Client: What is the target?

Consultant: A Rap1a immunity protein domain-containing protein from Cohaesibacter, possibly just one domain of it. The binder is a 118-residue nanobody.

Client: Here is the target sequence: MLYAIALLFWLFHGEPSVAFEPKGFTGEKFLGACLSDDPLQQRACNDYFSAVIQSYKMGGGVVYVQTHARIEDEKERSRAIWEALQVCHGAAFNPKEAQSDVIKHLQQNPSMQRSSADLMIIVSLMEMFPCN

And the starting nanobody: EVQLQESGGGLVQAGGSLRLSCAASGSISSNNAMGWYRQAPGKQREVVAVIISVALRLYVDSVKGRFTISRDNAKNTVYLQMNSLKPEDTAVYYCNVVGSRRRVGPEWGKGTLVTVSS

The two are predicted to dock like this:
Amino acid sequence: MLYAIALLFWLFHGEPSVAFEPKGFTGEKFLGACLSDDPLQQRACNDYFSAVIQSYKMGGGVVYVQTHARIEDEKERSRAIWEALQVCHGAAFNPKEAQSDVIKHLQQNPSMQRSSADLMIIVSLMEMFPCN
Amino acid sequence: EVQLQESGGGLVQAGGSLRLSCAASGSISSNNAMGWYRQAPGKQREVVAVIISVALRLYVDSVKGRFTISRDNAKNTVYLQMNSLKPEDTAVYYCNVVGSRRRVGPEWGKGTLVTVSS
């Protein structure tokens, strides 16, 4: 889903005359969308989180292929990719629960909200599902 | 006990470059993702860059294309190459572990001050 990417593109390449200089889509902006009563904001939250997760896992797949023999079982391959990304979730990784947990984590860690949302989602996952 | 020591900061003119180093004692850098953070006066500490592997490095948008995080596992050291510095980059820079199994990972070091003059 590219909605959040298109929104960020518009904010940087659109034509508003506002003197605002966005540093990218921040964790604060992501959290605001996720906590909004507006259904469009809620959809943006869900789609953005999904896009970040899919993009990060794709990067892990590249790293995984360079360092491992191919694992035939899709579930085991997915786990190995996440482990290469330093996200060691249990057997029951659930994207909806992970999204909810990331939102709570960001609320509890205000210092993370000033950074870009994609990075904060990833760092939150790494902190919530540590390896070792 | 793991300890972190940041170095390489200083005063530089806008457009200039600095390279920060983070020496880690002991057992953390090869097994963990490492990050650079910064804290500007009156603001909260924020993550700037994360290195997960040589092929997977993450940056906040404000530093993409200008900063490069790297790691030398043989020296147990993480680097931040900062190019095209802007006054907005002025901060105390810190390194630490990202996603440590121990929630209270290593104590924060003293950091290294980067001042970018206009």
């Amino acid at each position: 889903m590219l909605y959040a990417i298109a929104l960020l593109f518009w904010l940087f390449h659109g034509e508003p005359s506002v003197a605002f200089e966005p540093k990218g889509f921040t964790g604060e902006k992501f959290l605001g969308a996720c906590l909004s009563d507006d259904p469009l904001q809620q959809r943006a939250c869900n789609d953005y989180f999904s896009a970040v997760i899919q993009s990060y896992k794709m990067g892990g797949g590249v790293v995984y292929v360079q360092t491992h023999a191919r694992i035939e079982d899709e579930k085991e391959r997915s786990r190995a990719i996440w482990e290469a990304l330093q996200v060691c979730h249990g057997a029951a990784f659930n994207p909806k629960e992970a999204q909810s947990d990331v939102i709570k984590h960001l609320q509890q860690n205000p210092s993370m909200q000033r950074s870009s949302a994609d990075l904060m989602i990833i760092v939150s996952l790494m902190e919530m599902f540590p390896c070792n | 006990e793991v300890q972190l020591q940041e170095s390489g900061g200083g005063l530089v003119q806008a457009g200039g470059s600095l390279r920060l180093s983070c020496a880690a004692s002991g057992s953390i850098s090869s097994n963990n993702a490492m990050g650079w953070y910064r804290q500007a006066p009156g603001k909260q500490r924020e993550v700037v860059a994360v290195i997960i592997s040589v092929a997977l490095r993450l940056y906040v948008d404000s530093v993409k294309g200008r900063f490069t995080i790297s790691r030398d596992n043989a020296k147990n050291t993480v680097y931040l190459q900062m190019n095209s510095l802007k006054p907005e980059d002025t901060a105390v820079y810190y390194c630490n572990v990202v996603g440590s199994r121990r929630r209270v990972g290593p104590e924060w070091g003293k950091g290294t001050l980067v001042t970018v003059s206009s």

Where does it sit?

Consultant: On a largely hydrophobic helical surface that includes the target's Y56, L85, L119, I122, V123 and M126, bordered by loop residues Q86, P130, C131 and N132. Numbering is sequential along each chain, not an antibody scheme. Every structure and outcome here is a computed prediction, not a measurement.

Client: Each design makes swaps in the nanobody's parent sequence, the best one so far. In CDR2, L58 rests against the target's L119 and I122. Is predicted binding up, down or flat after L58F?

Consultant: Down, and the model finds no reliable pose. A rigid aromatic ring probably fits this aliphatic patch less well than leucine.

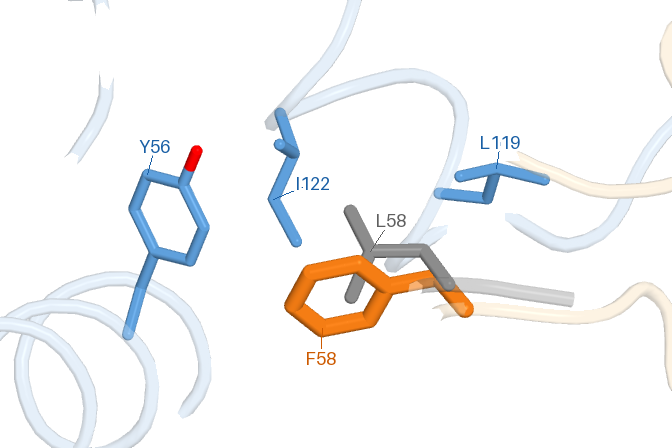
L58F beside the target's Y56, L119 and I122, with the old side chain gray, the new one orange and target residues blue. Only one of the repeated predictions is pictured each time, with dashes for its possible hydrogen bonds; a bond that most other predictions lack is treated as absent in the text.

Client: G99 in CDR3 grazes the target's M126, E127 and P130. Should G99D go into the affinity-maturation round?

Consultant: No; it is predicted to undermine binding, and the pose becomes uncertain. There may be little room for a side chain, and an acid near E127 could add repulsion.

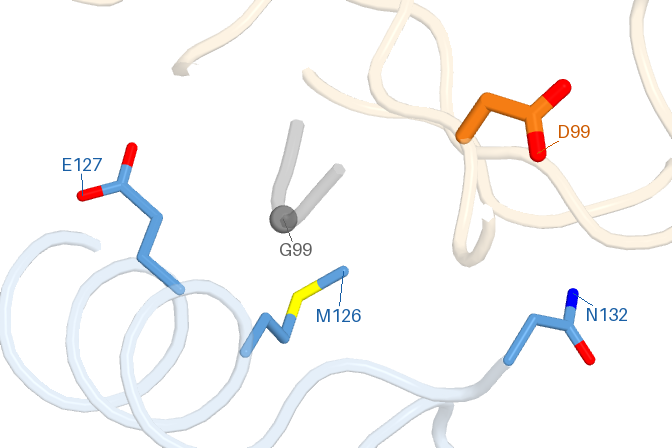
G99D laid onto the parent's pose, with the target's M126, E127 and N132.

Client: P106 in CDR3 has no steady contact with the target. Can the P106L variant out-bind the parent sequence?

Consultant: Yes, it is predicted to, so P106L is kept. Leucine makes no steady contact either, so the interface doesn't explain the gain. Removing proline may relax the loop.

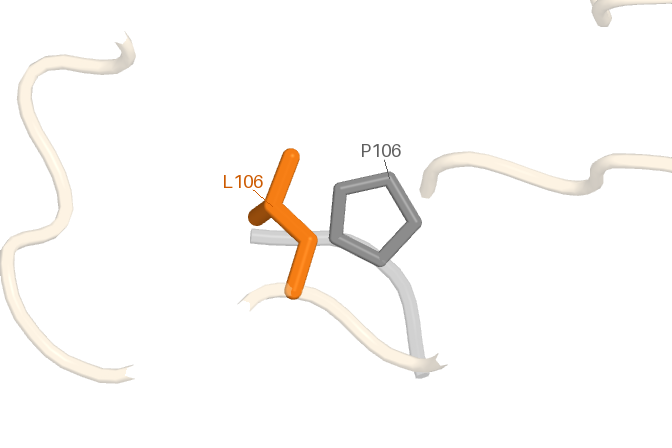
P106L, with no target residue close enough to draw.

Client: I52 in CDR2 lies against the target's Y56, L85 and M126. Is the expected effect of I52V on affinity positive, negative or null?

Consultant: Positive, and it carries forward. Valine keeps L85 and M126 but lets go of Y56. A smaller hydrophobic group may seat more comfortably in a tight spot.

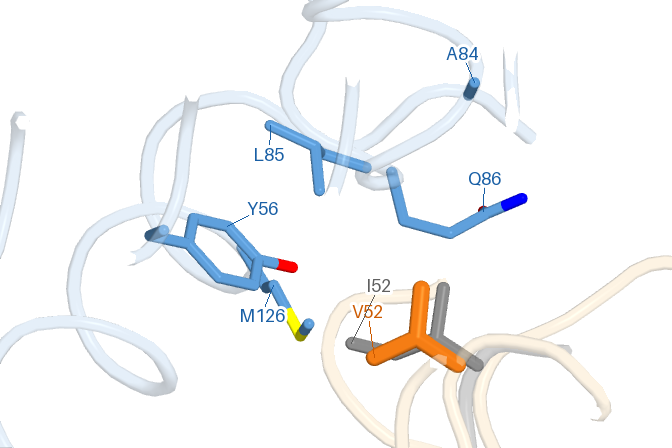
I52V with the target's Y56, A84, L85, Q86 and M126.

Client: N32 in CDR1 just brushes the target's Q86. Up, down or flat after N32R?

Consultant: Predicted binding is down, so the parent sequence stays. Arginine also only brushes Q86. The binder's N31 gains a backbone hydrogen bond to Q86, while its R101 loses the target's N132. That trade doesn't clearly explain the drop.

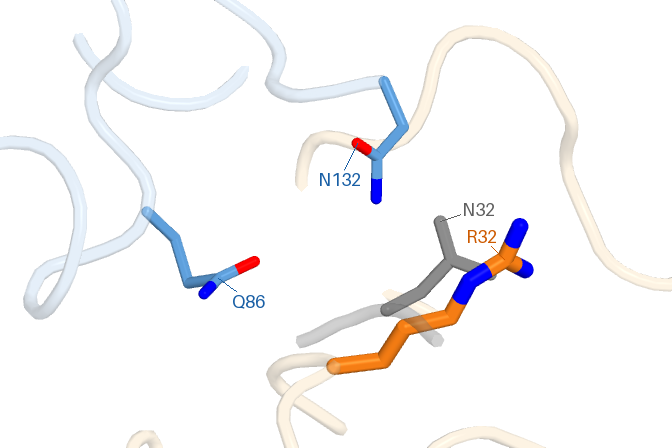
N32R near the target's Q86 and N132.

Client: Also in CDR1, N31 skims the target's Q86 and N132, and A33 sits against M126. Should N31E with A33W go into maturation?

Consultant: No; the pair is predicted to undermine binding badly, leaving no dependable pose. Tryptophan could crowd M126, but its effect can't be separated from the new charge.

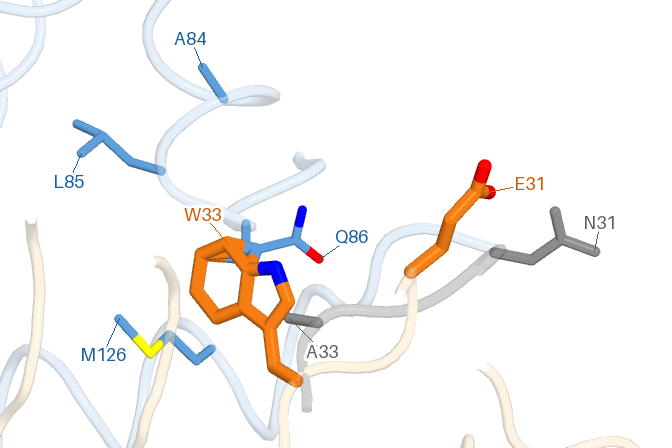
N31E and A33W with the target's A84, L85, Q86 and M126.

Client: A33 meets the target's M126, and G99 lightly touches M126, E127, P130 and C131. Can A33Y with G99W out-bind the parent sequence?

Consultant: No, the prediction falls far short, with no convincing pose. Two large rings around M126 probably prevent a close approach, though neither can be blamed alone.

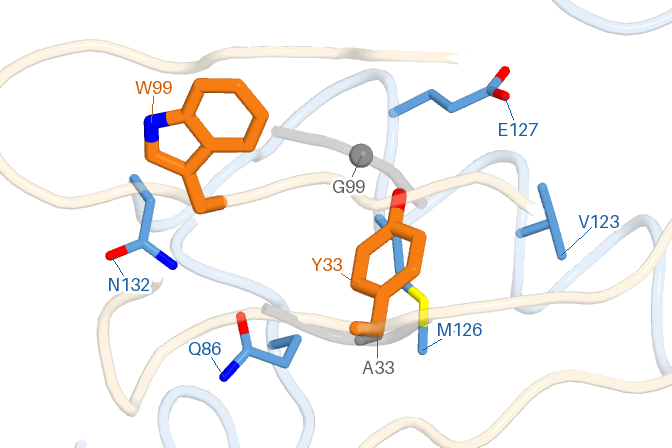
A33Y and G99W laid onto the parent's pose, with the target's Q86, V123, M126, E127 and N132.

Client: L56 in CDR2 contacts the target's Y56, and S100 in CDR3 grazes P130 and N132. What is the effect of L56I with S100G on affinity?

Consultant: Positive in the model, and both join the parent sequence. I56 holds the target's Y56 and adds V63, G100 skims M126, P130 and C131, and the binder's V52 loses M126. Better hydrophobic fit or a freer loop could be responsible; this design can't distinguish them.

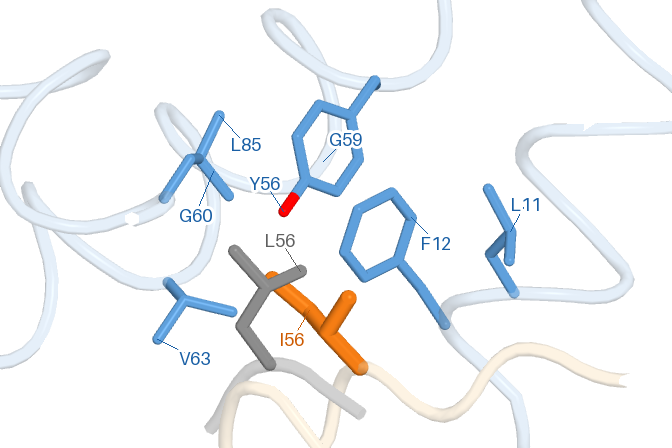
L56I with target residues including Y56, G59, G60, V63 and L85.

Client: In this parent sequence, N32 brushes the target's N132. Up, down or flat for N32R here?

Consultant: Predicted binding is about flat, so the swap isn't kept. R32 skims Q86, C131 and N132, and the binder's N31 makes a backbone hydrogen bond to Q86. In CDR3, R103 packs against P130 and hydrogen-bonds to its backbone, while R101 loses P130 and N132. Gains and losses may cancel.

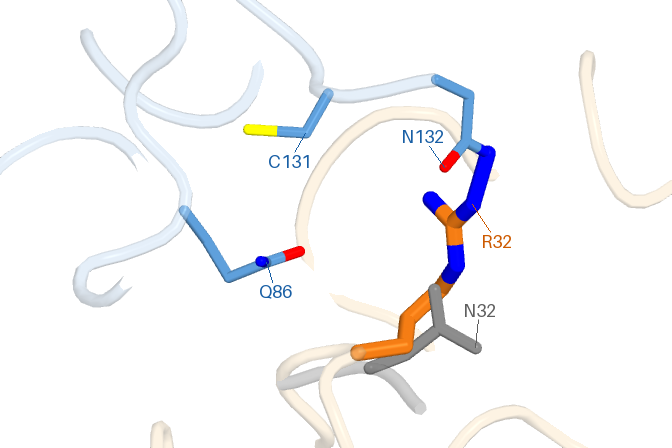
N32R near the target's Q86, C131 and N132.

Client: N32 still brushes the target's N132, and V54 in CDR2 has no steady contact. Should N32R with V54N go into maturation?

Consultant: Yes; together they are predicted to boost binding, and both are kept. R32 hydrogen-bonds to the backbone of the target's C131. The binder's N31 gains its backbone bond to Q86, and its S53 bonds to the backbone of A84. R103 takes over P130 as R101 leaves P130 and N132.

Since N32R alone ties, V54N makes the difference in this background. N54 has no steady target contact, so it may act through loop shape.

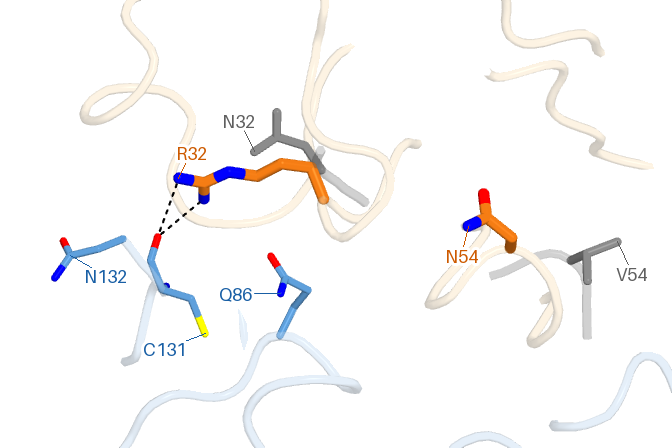
N32R and V54N with the target's Q86, C131 and N132.

Client: G100 lightly touches the target's M126 and P130. Can G100L out-bind the parent sequence?

Consultant: No, it is expected to fall short. Leucine only grazes P130, although the binder's framework V60 picks up L119. The added bulk finds little to pack against and may cost useful flexibility.

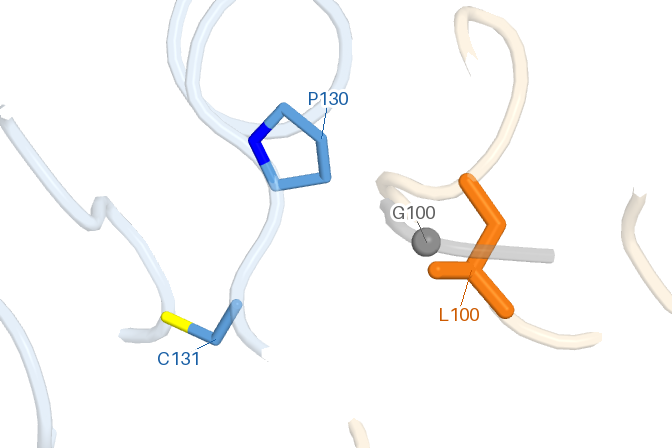
G100L beside the target's P130 and C131.

Client: The binder's I56 now leans on the target's V63. Is the effect of I56W positive, negative or null?

Consultant: Strongly negative for predicted affinity. Tryptophan lies on G59, G60 and L85 instead. The binder's R103 gains a hydrogen bond to the P130 backbone, but its Q44 loses one to S111, and its D61 nears the target's similarly charged E21. The ring seems to shift the whole nanobody.

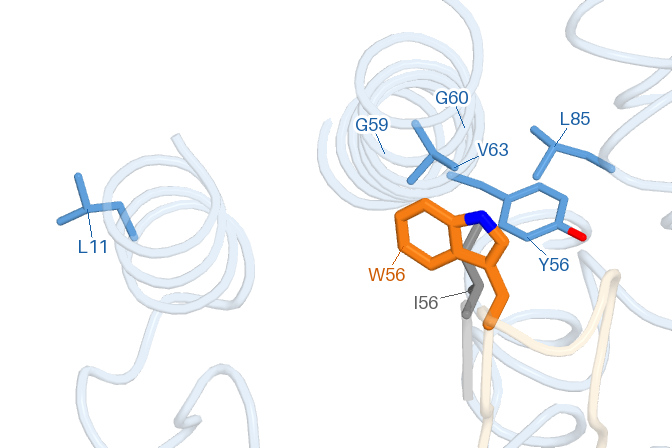
I56W with the target's L11, Y56, G59, G60, V63 and L85.

Client: From that same isoleucine against V63, is binding up, down or flat after I56N?

Consultant: Down, by the prediction. Asparagine merely skims the target's Y56, G59, G60 and L85. The binder's V60 gains L119, but its N31 and S53 lose their hydrogen bonds to Q86 and A84. The position appears to need a hydrophobic side chain of moderate size.

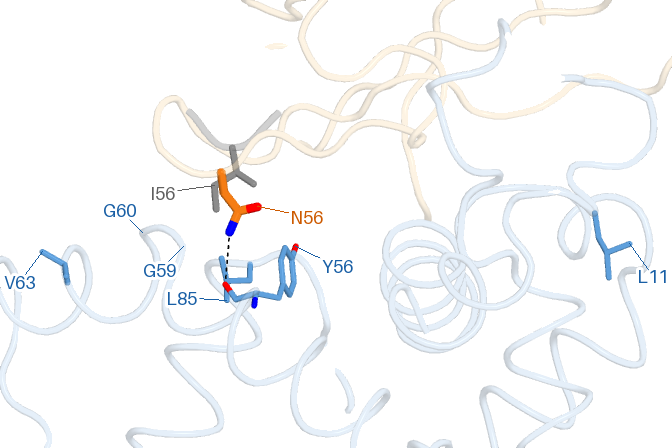
I56N with the target's L11, Y56, G59, G60, V63 and L85.

Client: V52 rests on the target's L85, and G100 grazes M126 and P130. Should V52Y with G100L go into maturation?

Consultant: No; predicted binding drops sharply and no trustworthy pose remains. G100L alone does less harm, so tyrosine probably adds to it by overfilling a spot that favors valine over isoleucine.

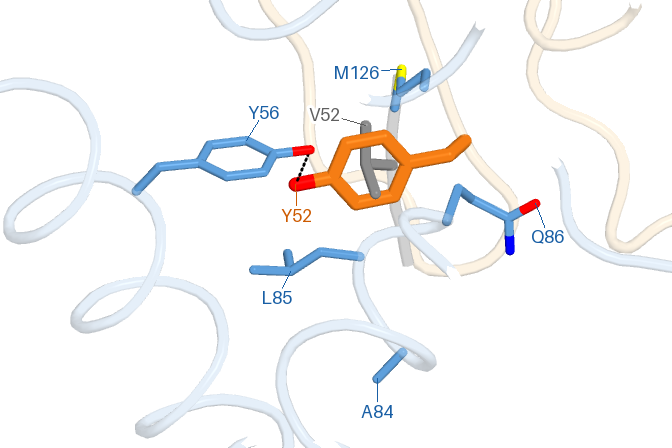
V52Y with the target's Y56, A84, L85, Q86 and M126.

Client: S53 in CDR2 hydrogen-bonds to the backbone of the target's A84. Can S53L out-bind the parent sequence?

Consultant: Yes, the model says it can, and the swap is kept. Leucine gives up that bond and nestles against V63 and A84, while the binder's V47 loses M120 and its R103 loses P130. Covering this hydrophobic surface seems worth more than the lost contacts.

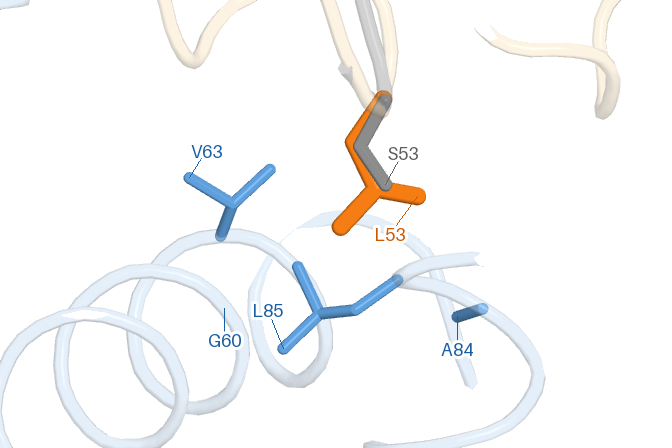
S53L with the target's G60, V63, A84 and L85.

Client: L58 contacts the target's Y56, L119 and I122, and G99 brushes M126 and E127. What is the effect of L58Q with G99I on affinity?

Consultant: Strongly negative in the prediction, without a credible pose. Glutamine brings a polar group to a hydrophobic patch, and isoleucine may crowd the surface near M126. Either or both could be responsible.

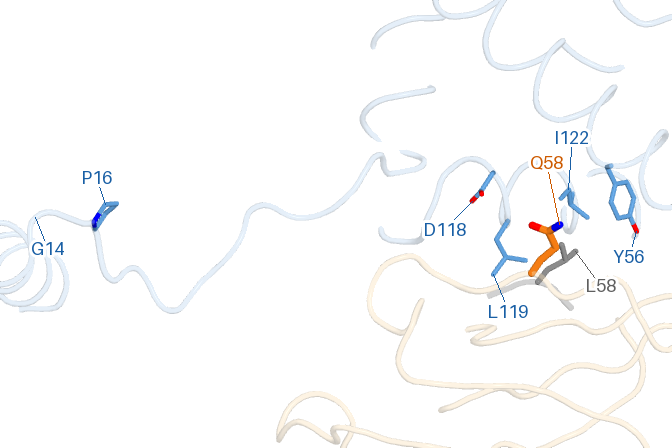
L58Q with target residues including Y56, D118, L119 and I122.

Client: Which design is best overall?

Consultant: The one carrying N32R, I52V, S53L, V54N, L56I, S100G and P106L. It is predicted to bind far better than the start, with a confidently modelled interface.

Its sequence is: EVQLQESGGGLVQAGGSLRLSCAASGSISSNRAMGWYRQAPGKQREVVAVIVLNAIRLYVDSVKGRFTISRDNAKNTVYLQMNSLKPEDTAVYYCNVVGGRRRVGLEWGKGTLVTVSS

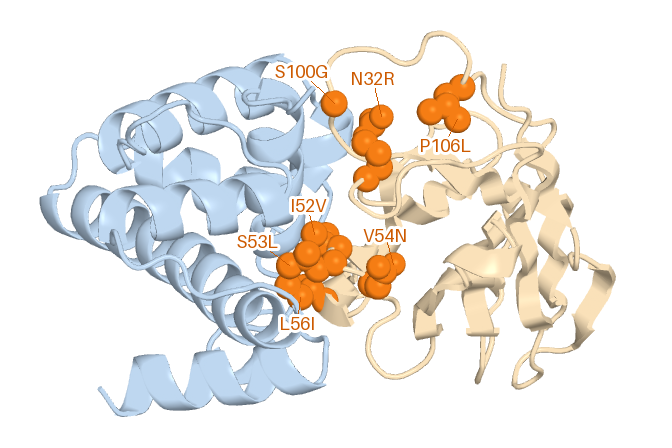
The final complex, with the target pale blue, the binder pale orange and side chains that differ from the start as orange spheres.

Client: So what does this target want from a binder?

Consultant: The predictions favor small to medium aliphatic side chains across CDR2: V52 on the target's L85, L53 on V63 and A84, A55 and I56 on V63, and L58 on Y56, L119 and I122. In CDR3, V98 covers the target's V123 and M126, R101 meets P130, and glycine is favored at 99 and 100.

Polar contacts line the rim: the binder's N31 backbone with Q86, Q44 with S111, the D61 backbone with S116, and K64 in a salt bridge with D118. No swap tests these in isolation. R32 with N54 is favored as a pair, and L106 appears to help indirectly.

The predictions argue against aromatic rings at binder positions 52, 56 and 58, a polar residue at 56, aspartate at 99 and leucine at 100. With less certainty, since these come only in paired swaps, they also disfavor bulk at 33 and 99, glutamate at 31 and glutamine at 58.